# Reading a Two-Helix Binder Against an ABM Domain

The target is the ABM domain-containing protein from Actinomycetes.

Target sequence: MAPITTIVHFQVPAENVERFLDFWKASFLHVMTVQPGLIGGTIHRGIDEDGPHQFINVARWESARALQDGLRATGRALHHEGVEVAQVFRELGVTVSQDDYTEEVHYSPASDPSLVGA

Starting binder: NVLGVDLKNPSRTPTQFFEIQLELYNFIAQNAGDPEAVAEAERDLEELDRAREESLRQFLRRHGQ

Every structure here is a computer model, and every statement about which design binds better is inferred from such models; nothing was measured.

## Helix 2 beside Gln68, helix 1 beside His79

The first candidate makes one change to the starting design, the first reference: Arg52Lys, in the binder's helix 2. It is predicted to bind far worse, so the reference stays as it is. Arg52 packs against the target's Gln68 and Leu71, whereas Lys52 keeps only Gln68. Both side chains are positively charged, so charge alone is unlikely to explain the drop; the lost contact with Leu71 may be part of it.

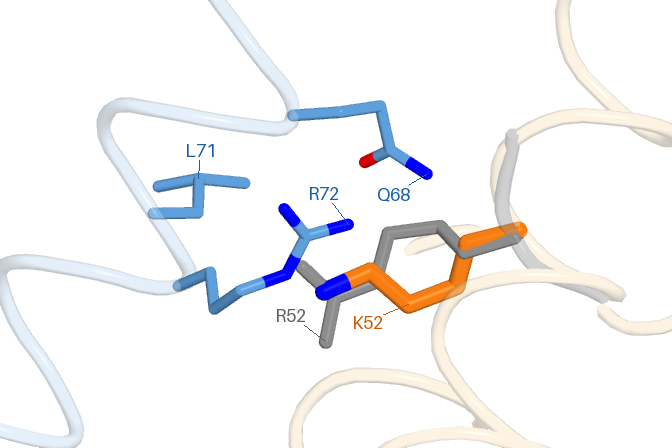
Arg52Lys, with the old side chain in gray, the new one in orange and the target's Gln68, Leu71 and Arg72 in blue. Only one of the repeated predictions is pictured each time, with dashes for its possible hydrogen bonds; the discussion ignores those that don't recur across predictions.

The next candidate carries Ala29Arg, toward the end of helix 1. It is predicted to bind better and becomes the reference. Ala29 has only a slight contact with the target's His79. Arg29 packs against His79, Gly82 and Glu84, and forms a salt bridge with Glu84. Opposite charges attract, which probably favors arginine here. The binder also shifts on the target, and Pro14 moves from Gln98 and Asp100 to Leu67 and Gln68.

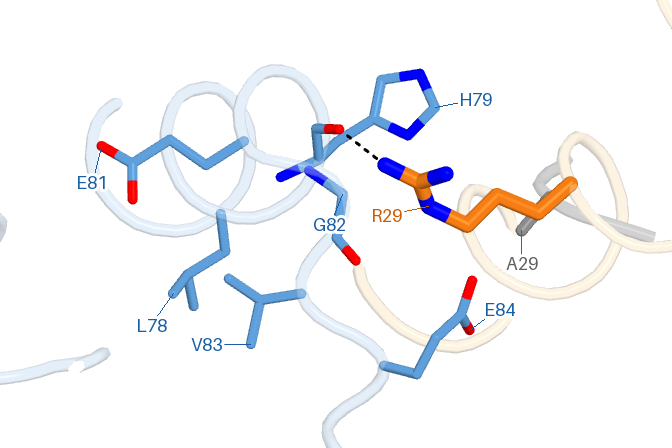
Ala29Arg, with the target's Leu78, His79, Glu81, Gly82, Val83 and Glu84.

## The start of helix 1 and the middle of helix 2

Two changes come together in this candidate: Pro14Arg, at the start of helix 1, and Glu53Gln, in helix 2. The pair is predicted to bind worse, and the reference stands. Pro14 packs against the target's Leu67 and Gln68; Arg14 only grazes Gln98 and Asp100 in a shifted pose. Glu53 forms a salt bridge with the target's Arg65, though it also sits near the like-charged Asp69. Gln53 packs on Gln68 but has no charge to offer Arg65, a likely cost. The two effects cannot be separated.

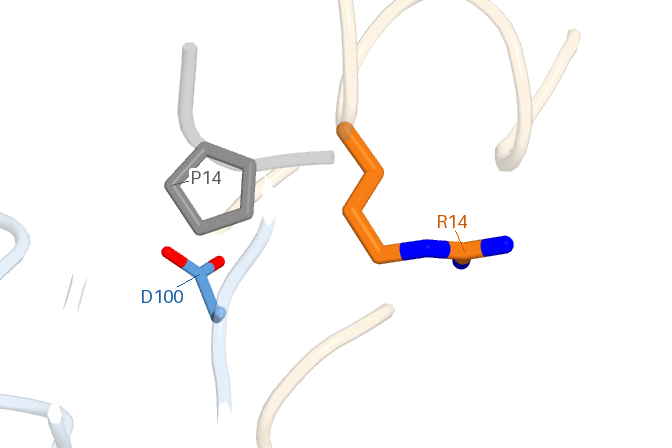
Pro14Arg, with the old binder laid onto the new pose and the target's Asp100 drawn.

Here Ile28Ser, in helix 1, is paired with Leu56Gly, in helix 2. This candidate is predicted to bind worse than the reference, which is kept. Ile28 touches the target's His79 only lightly, and Ser28 has no lasting contact. Leu56 packs on Ala64 and Arg65, while Gly56 merely brushes Gln68. New salt bridges, from Asp49 to Arg76 and from Glu53 to Arg72, do not rescue the prediction. Glycine has no side chain to pack, so the change at 56 may matter, but the pair does not isolate it.

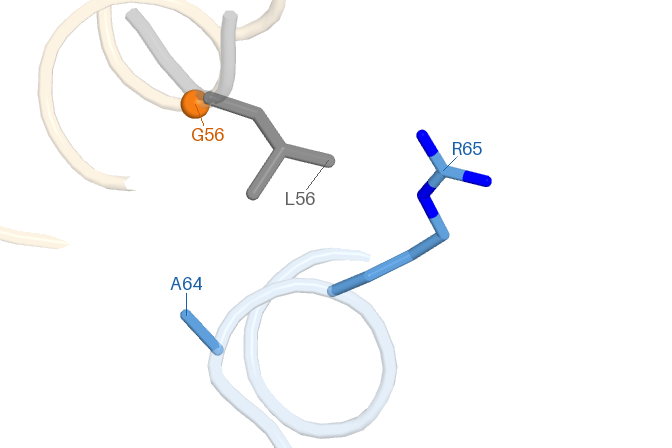
Leu56Gly, with the target's Ala64 and Arg65.

## The middle of helix 1

Phe18Leu and Gln21Phe enter together, one turn apart on helix 1. The double change is predicted to bind far worse, leaving the reference in place. In the reference, Phe18 packs among the target's Phe28, Leu71, Thr74 and Gly75. Gln21 packs on Gly75, and its side chain hydrogen-bonds to the backbone of Arg72. With both replaced, the model gives no dependable placement, so new contacts cannot be read. Phe21 cannot make a side-chain hydrogen bond, which may contribute; the share of each change is unknown.

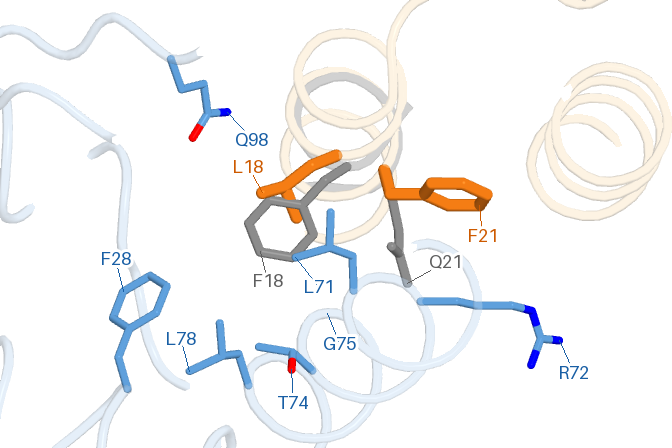
Phe18Leu and Gln21Phe laid onto the earlier design's pose, with the target's Phe28, Leu71, Arg72, Thr74, Gly75, Leu78 and Gln98.

Another pair joins Pro14Leu to Tyr25Arg, both on helix 1. Its predicted binding is far worse, and the reference carries on unchanged. Pro14 rests on the target's Leu67 and Gln68, and Tyr25 packs on Gly75, Arg76 and His79. The model of the variant is too uncertain to show what replaces these contacts. Arg25 would bring positive charge toward Arg76, a plausible source of repulsion, though Pro14Leu could be equally responsible.

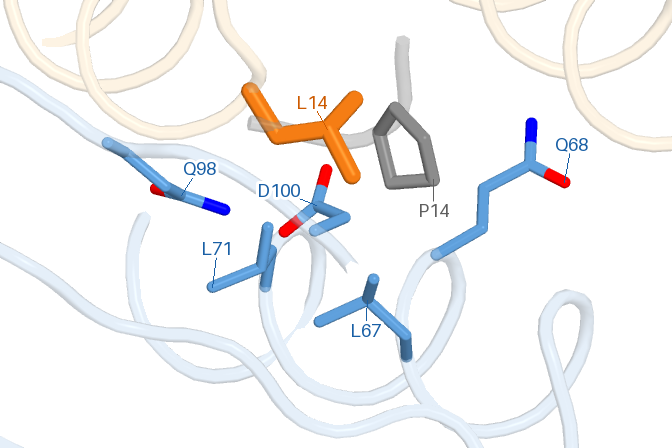
Pro14Leu, with the target's Leu67, Gln68, Leu71, Gln98 and Asp100.

Leu22Ala, also on helix 1, is tested alone. This candidate is predicted to bind far worse than the reference, so it is not carried forward. Leu22 makes only light contact with the target's Gly75 and Leu78, and Ala22 makes none that lasts. Elsewhere, Phe18 loses Phe28, and the backbone of Arg52 loses a hydrogen bond to Gln68. The smaller side chain may leave a gap, but the modest direct contacts do not fully explain so large a drop.

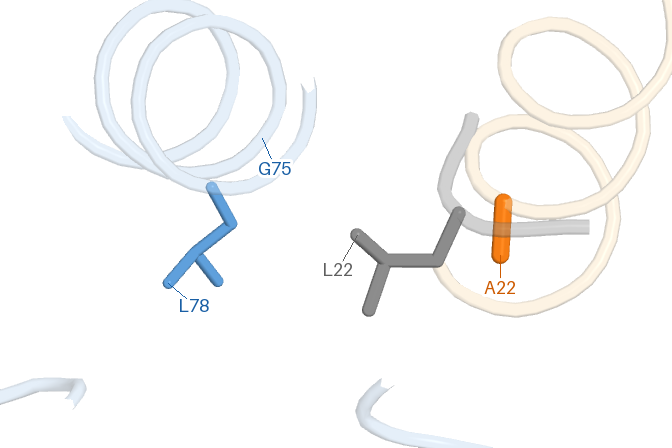
Leu22Ala, with the target's Gly75 and Leu78.

## Positions 14 and 56

Pro14Gly is a single change at the start of helix 1. It is predicted to bind far worse, and the reference remains. Instead of packing on the target's Leu67 and Gln68, Gly14 only skims Gln98 and Asp100. The pose shifts, and Phe18 gives up Phe28 and Leu71. Thr15 gains hydrogen bonds with the backbone of Gln98, yet these do not offset the rest. Glycine's lack of a side chain probably accounts for some of the lost packing.

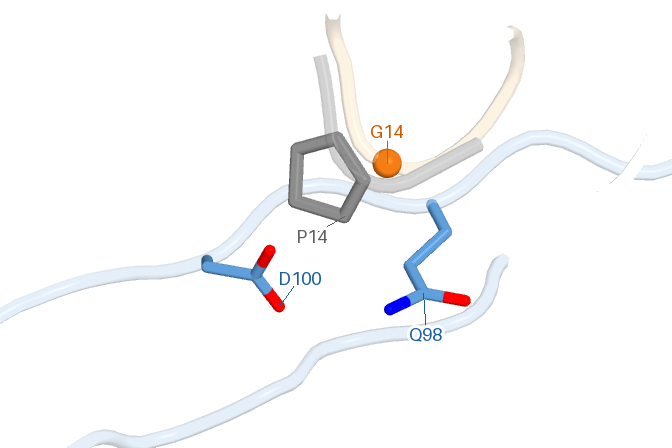
Pro14Gly, with the old binder laid onto the new pose and the target's Gln98 and Asp100.

At the same position, Pro14Ile makes the next candidate. Again the predicted binding is far worse, and the reference does not change. Ile14 packs on the target's Leu71, Gln98, Asp99 and Asp100, more residues than Pro14 touches. Asp49 gains a hydrogen bond to Gln68, and Gln21 one to the backbone of Leu71, while Phe18 loses Phe28 and Thr74 as the pose shifts. Counting contacts at position 14 does not explain this result.

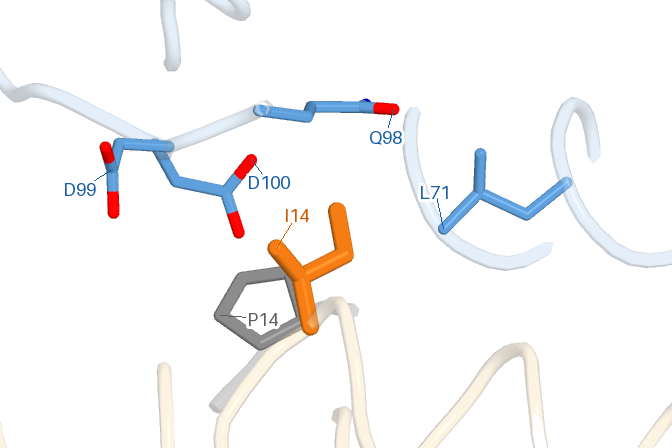
Pro14Ile, with the old binder laid onto the new pose and the target's Leu71, Gln98, Asp99 and Asp100.

Leu56Met is a single change in helix 2. The candidate is predicted to bind worse, so Leu56 stays in the reference. Met56 still packs on the target's Ala64 but exchanges Arg65 for Asp100. The binder shifts, and Pro14 leaves Leu67 and Gln68 for Gln98. Leucine and methionine are both hydrophobic, so side-chain shape may matter here as well as greasiness.

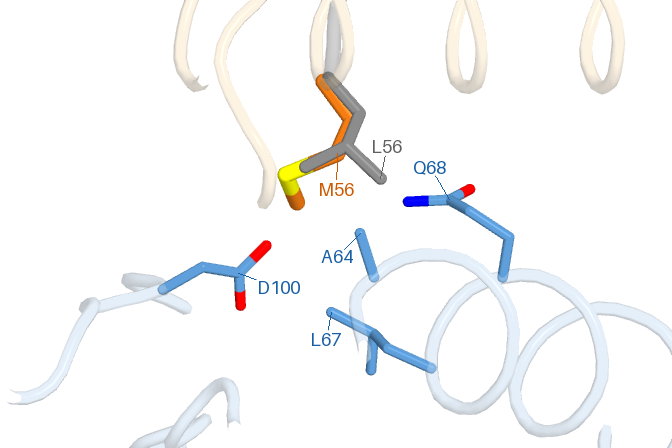
Leu56Met, with the old binder laid onto the new pose and the target's Ala64, Leu67, Gln68 and Asp100.

## The strand side of helix 1 and the loop before it

Glu19Met and Gln21Asp are made together on helix 1. This candidate is predicted to bind better and becomes the new reference, carrying both changes. Glu19 only grazes the target's Gln98, while Met19 packs on Val96 and Gln98. Asp21 gives up the hydrogen bond to the backbone of Arg72 and the packing on Gly75, keeping a light touch on Arg72. Hydrophobic Met19 beside Val96 is a likely contributor, but neither change was tried alone.

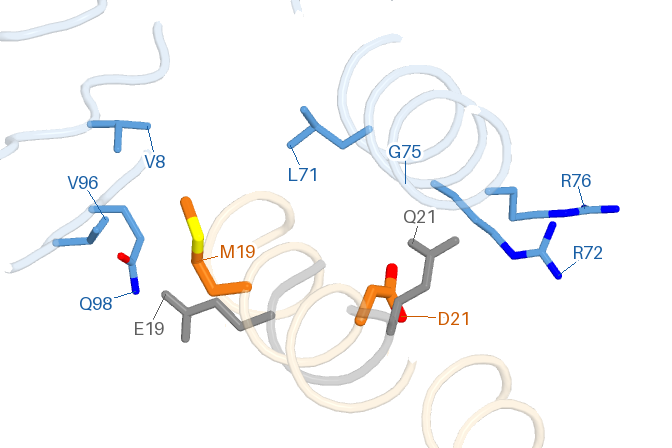
Gln21Asp and Glu19Met, with the target's Val8, Leu71, Arg72, Gly75, Arg76, Val96 and Gln98.

Phe18Val, on helix 1, now joins Glu53Arg, on helix 2. The pair is predicted to bind far worse, and the reference is retained. Phe18 packs against the target's Phe28, Leu71, Thr74 and Gly75, while Glu53 holds its salt bridge with Arg65. No trustworthy pose emerges for the variant. Arg53 would put like charge near Arg65, which may hurt, but the smaller side chain at 18 is an equally open explanation.

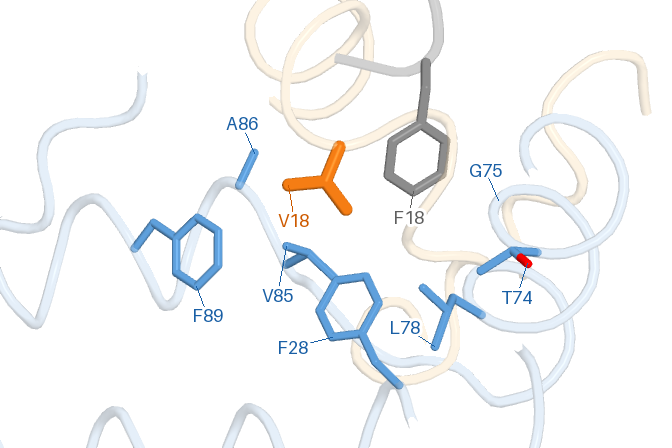
Phe18Val laid onto the earlier design's pose, with the target's Phe28, Thr74, Gly75, Leu78, Val85, Ala86 and Phe89.

Ser11Gly and Thr13Ser both fall in the loop before helix 1. Together they are predicted to bind about as well as the reference, which is kept. Position 11 has no lasting target contact before or after. Thr13 packs on and hydrogen-bonds to the target's Asp100; Ser13 does the same and adds a hydrogen bond to Asp99. Serine and threonine share a hydroxyl group, which probably explains why so little changes.

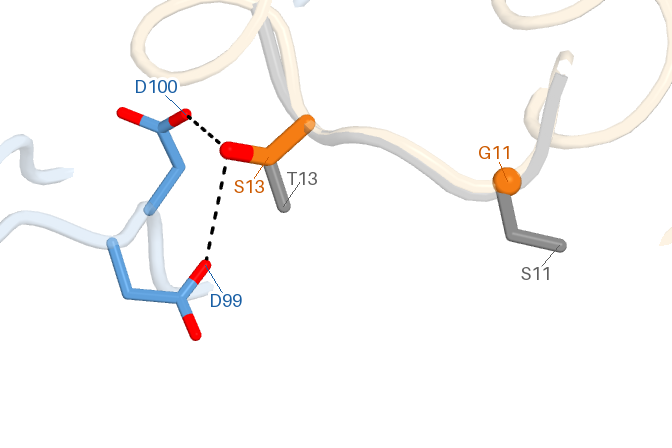
Thr13Ser and Ser11Gly, with the target's Asp99 and Asp100.

## The outer face of helix 1

Tyr25Glu, on helix 1, comes with Glu53Phe, on helix 2. Predicted binding is far worse, and the reference holds. Tyr25 packs on the target's Gly75, Arg76 and His79, but Glu25 is left with a hydrogen bond to His79. Phe53 lightly touches Arg65 and Gln68 in place of the salt bridge to Arg65. Losing the aromatic ring and losing the charge are both plausible causes, and the pair cannot rank them.

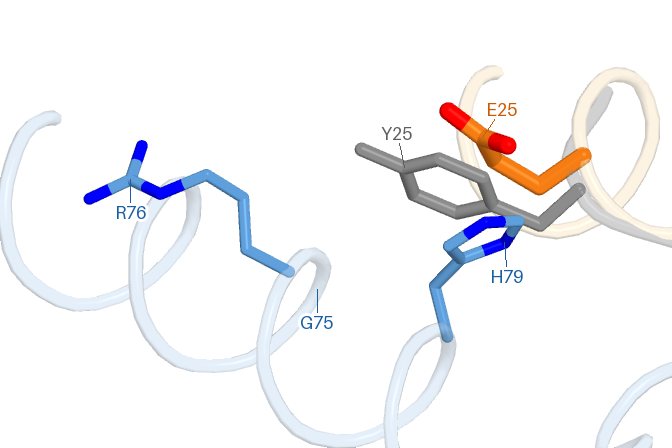
Tyr25Glu, with the target's Gly75, Arg76 and His79.

Asp21Gln restores the original residue at 21, and Asn26Asp accompanies it on helix 1. This candidate is predicted to bind about equally well, so the reference keeps Asp21 and Asn26. Gln21 regains its hydrogen bond to the backbone of Arg72 and its packing on Gly75. Asp26 packs on the target's Glu84 and Ala86, with hydrogen bonds to the backbone of Ala86 and Gln87. Its negative charge near Glu84 may offset some of that gain.

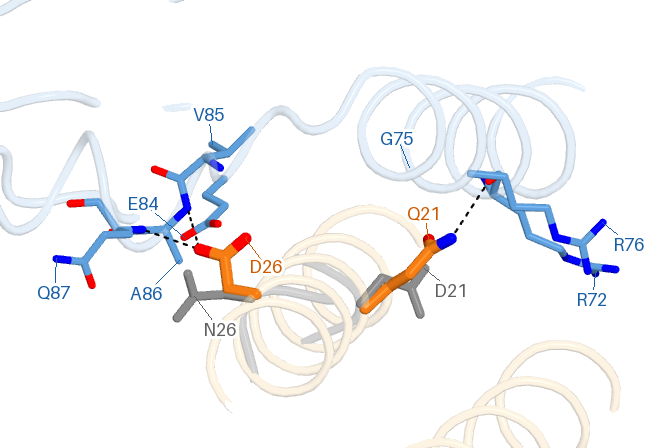
Asn26Asp and Asp21Gln, with the target's Arg72, Gly75, Arg76, Glu84, Val85, Ala86 and Gln87.

## Across both helices

Leu22Ala returns, this time with Leu60Glu near the end of helix 2. The candidate is predicted to bind better and becomes the reference with both changes. Leu22 packs on the target's Val85 in this setting; Ala22 packs on Ala86 instead. Leu60 only grazes Met1, and Glu60 lightly meets Met1 and Arg65, where opposite charge may help. Thr13 and Pro14 also gain packing on Gln98, and Thr15 on Val96. Which change matters more is unresolved.

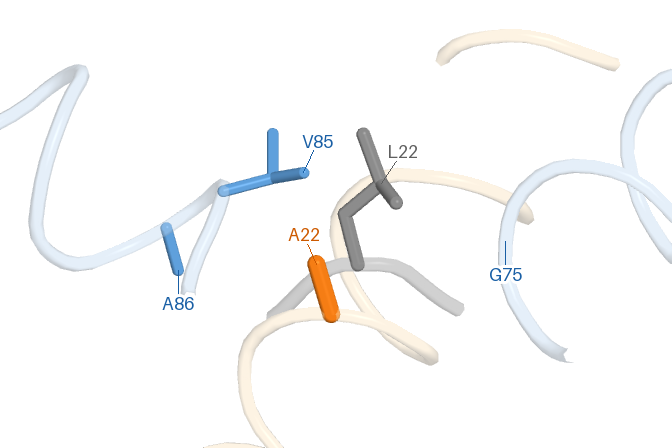
Leu22Ala, with the target's Gly75, Val85 and Ala86.

Asp49Met is a single change on helix 2. It is predicted to bind far worse, and the reference is kept. Asp49 forms a salt bridge with the target's Arg72. Methionine is uncharged and cannot replace it, a likely reason for the drop, although the variant's pose is too uncertain to show its new surroundings.

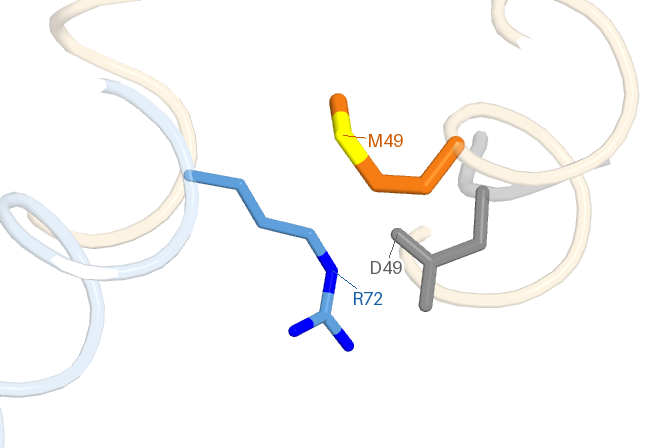
Asp49Met laid onto the earlier design's pose, with the target's Arg72.

The last candidate combines Pro14Phe and Tyr25His on helix 1. It is predicted to bind far worse than the reference, which therefore stands. Phe14 still packs on the target's Leu67 and Gln68, trading Gln98 for Asp100, and His25 still packs on Arg76 and His79. Asp21 and Asp49 gain salt bridges with Arg76, while Phe18 loses Thr74 and Arg29 loses Gly82. These mixed contacts do not account for the size of the drop.

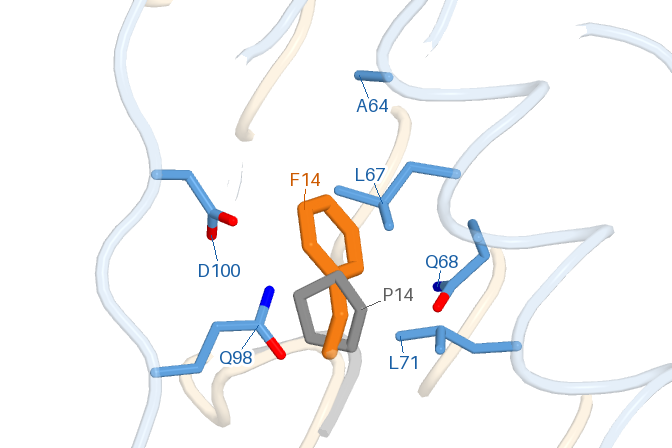
Pro14Phe, with the target's Ala64, Leu67, Gln68, Leu71, Gln98 and Asp100.

The overall best design is thus the one carrying Glu19Met, Gln21Asp, Leu22Ala, Ala29Arg and Leu60Glu. It is predicted to bind far better than the starting binder.

Final binder: NVLGVDLKNPSRTPTQFFMIDAELYNFIRQNAGDPEAVAEAERDLEELDRAREESLRQFERRHGQ

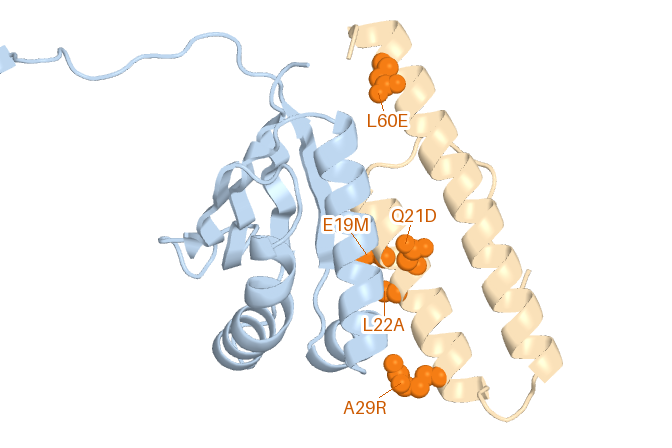
The whole final complex, with the target in pale blue, the binder in pale orange and the side chains that differ from the start as orange spheres.

## What this target wants from a binder

The predictions favor keeping Pro14. Glycine and isoleucine each fail there alone, and arginine, leucine and phenylalanine fail in pairs. Neither size nor greasiness explains the whole set, so proline itself seems to suit this spot.

On helix 1, they favor a large aromatic at 18, packed among the target's Phe28, Leu71, Thr74 and Gly75, and tyrosine at 25, against Arg76 and His79. Every replacement at these positions came with a second change, so the support is consistent but indirect. A hydrophobic residue at 19 suits Val96 and Phe89, again with its credit shared. Arginine at 29 has clearer support: tested alone, it meets Glu84 with opposite charge.

On helix 2, the predictions favor Asp49 facing Arg72, Arg52 beside Gln68 and Leu56 against Ala64 and Arg65, each backed by a single change. Glu53, paired with Arg65, looks worth keeping, though it was only ever altered alongside another residue.

Position 22 depends on its surroundings: alanine fails alone in an earlier reference, yet belongs to a favorable pair later. Positions 11, 13, 21 and 26 tolerate the modest paired changes tried late in the series.

What to avoid is removing the negative charges that face Arg65 and Arg72, trimming the packing side chains at 18 and 56, and judging a change by its number of contacts alone.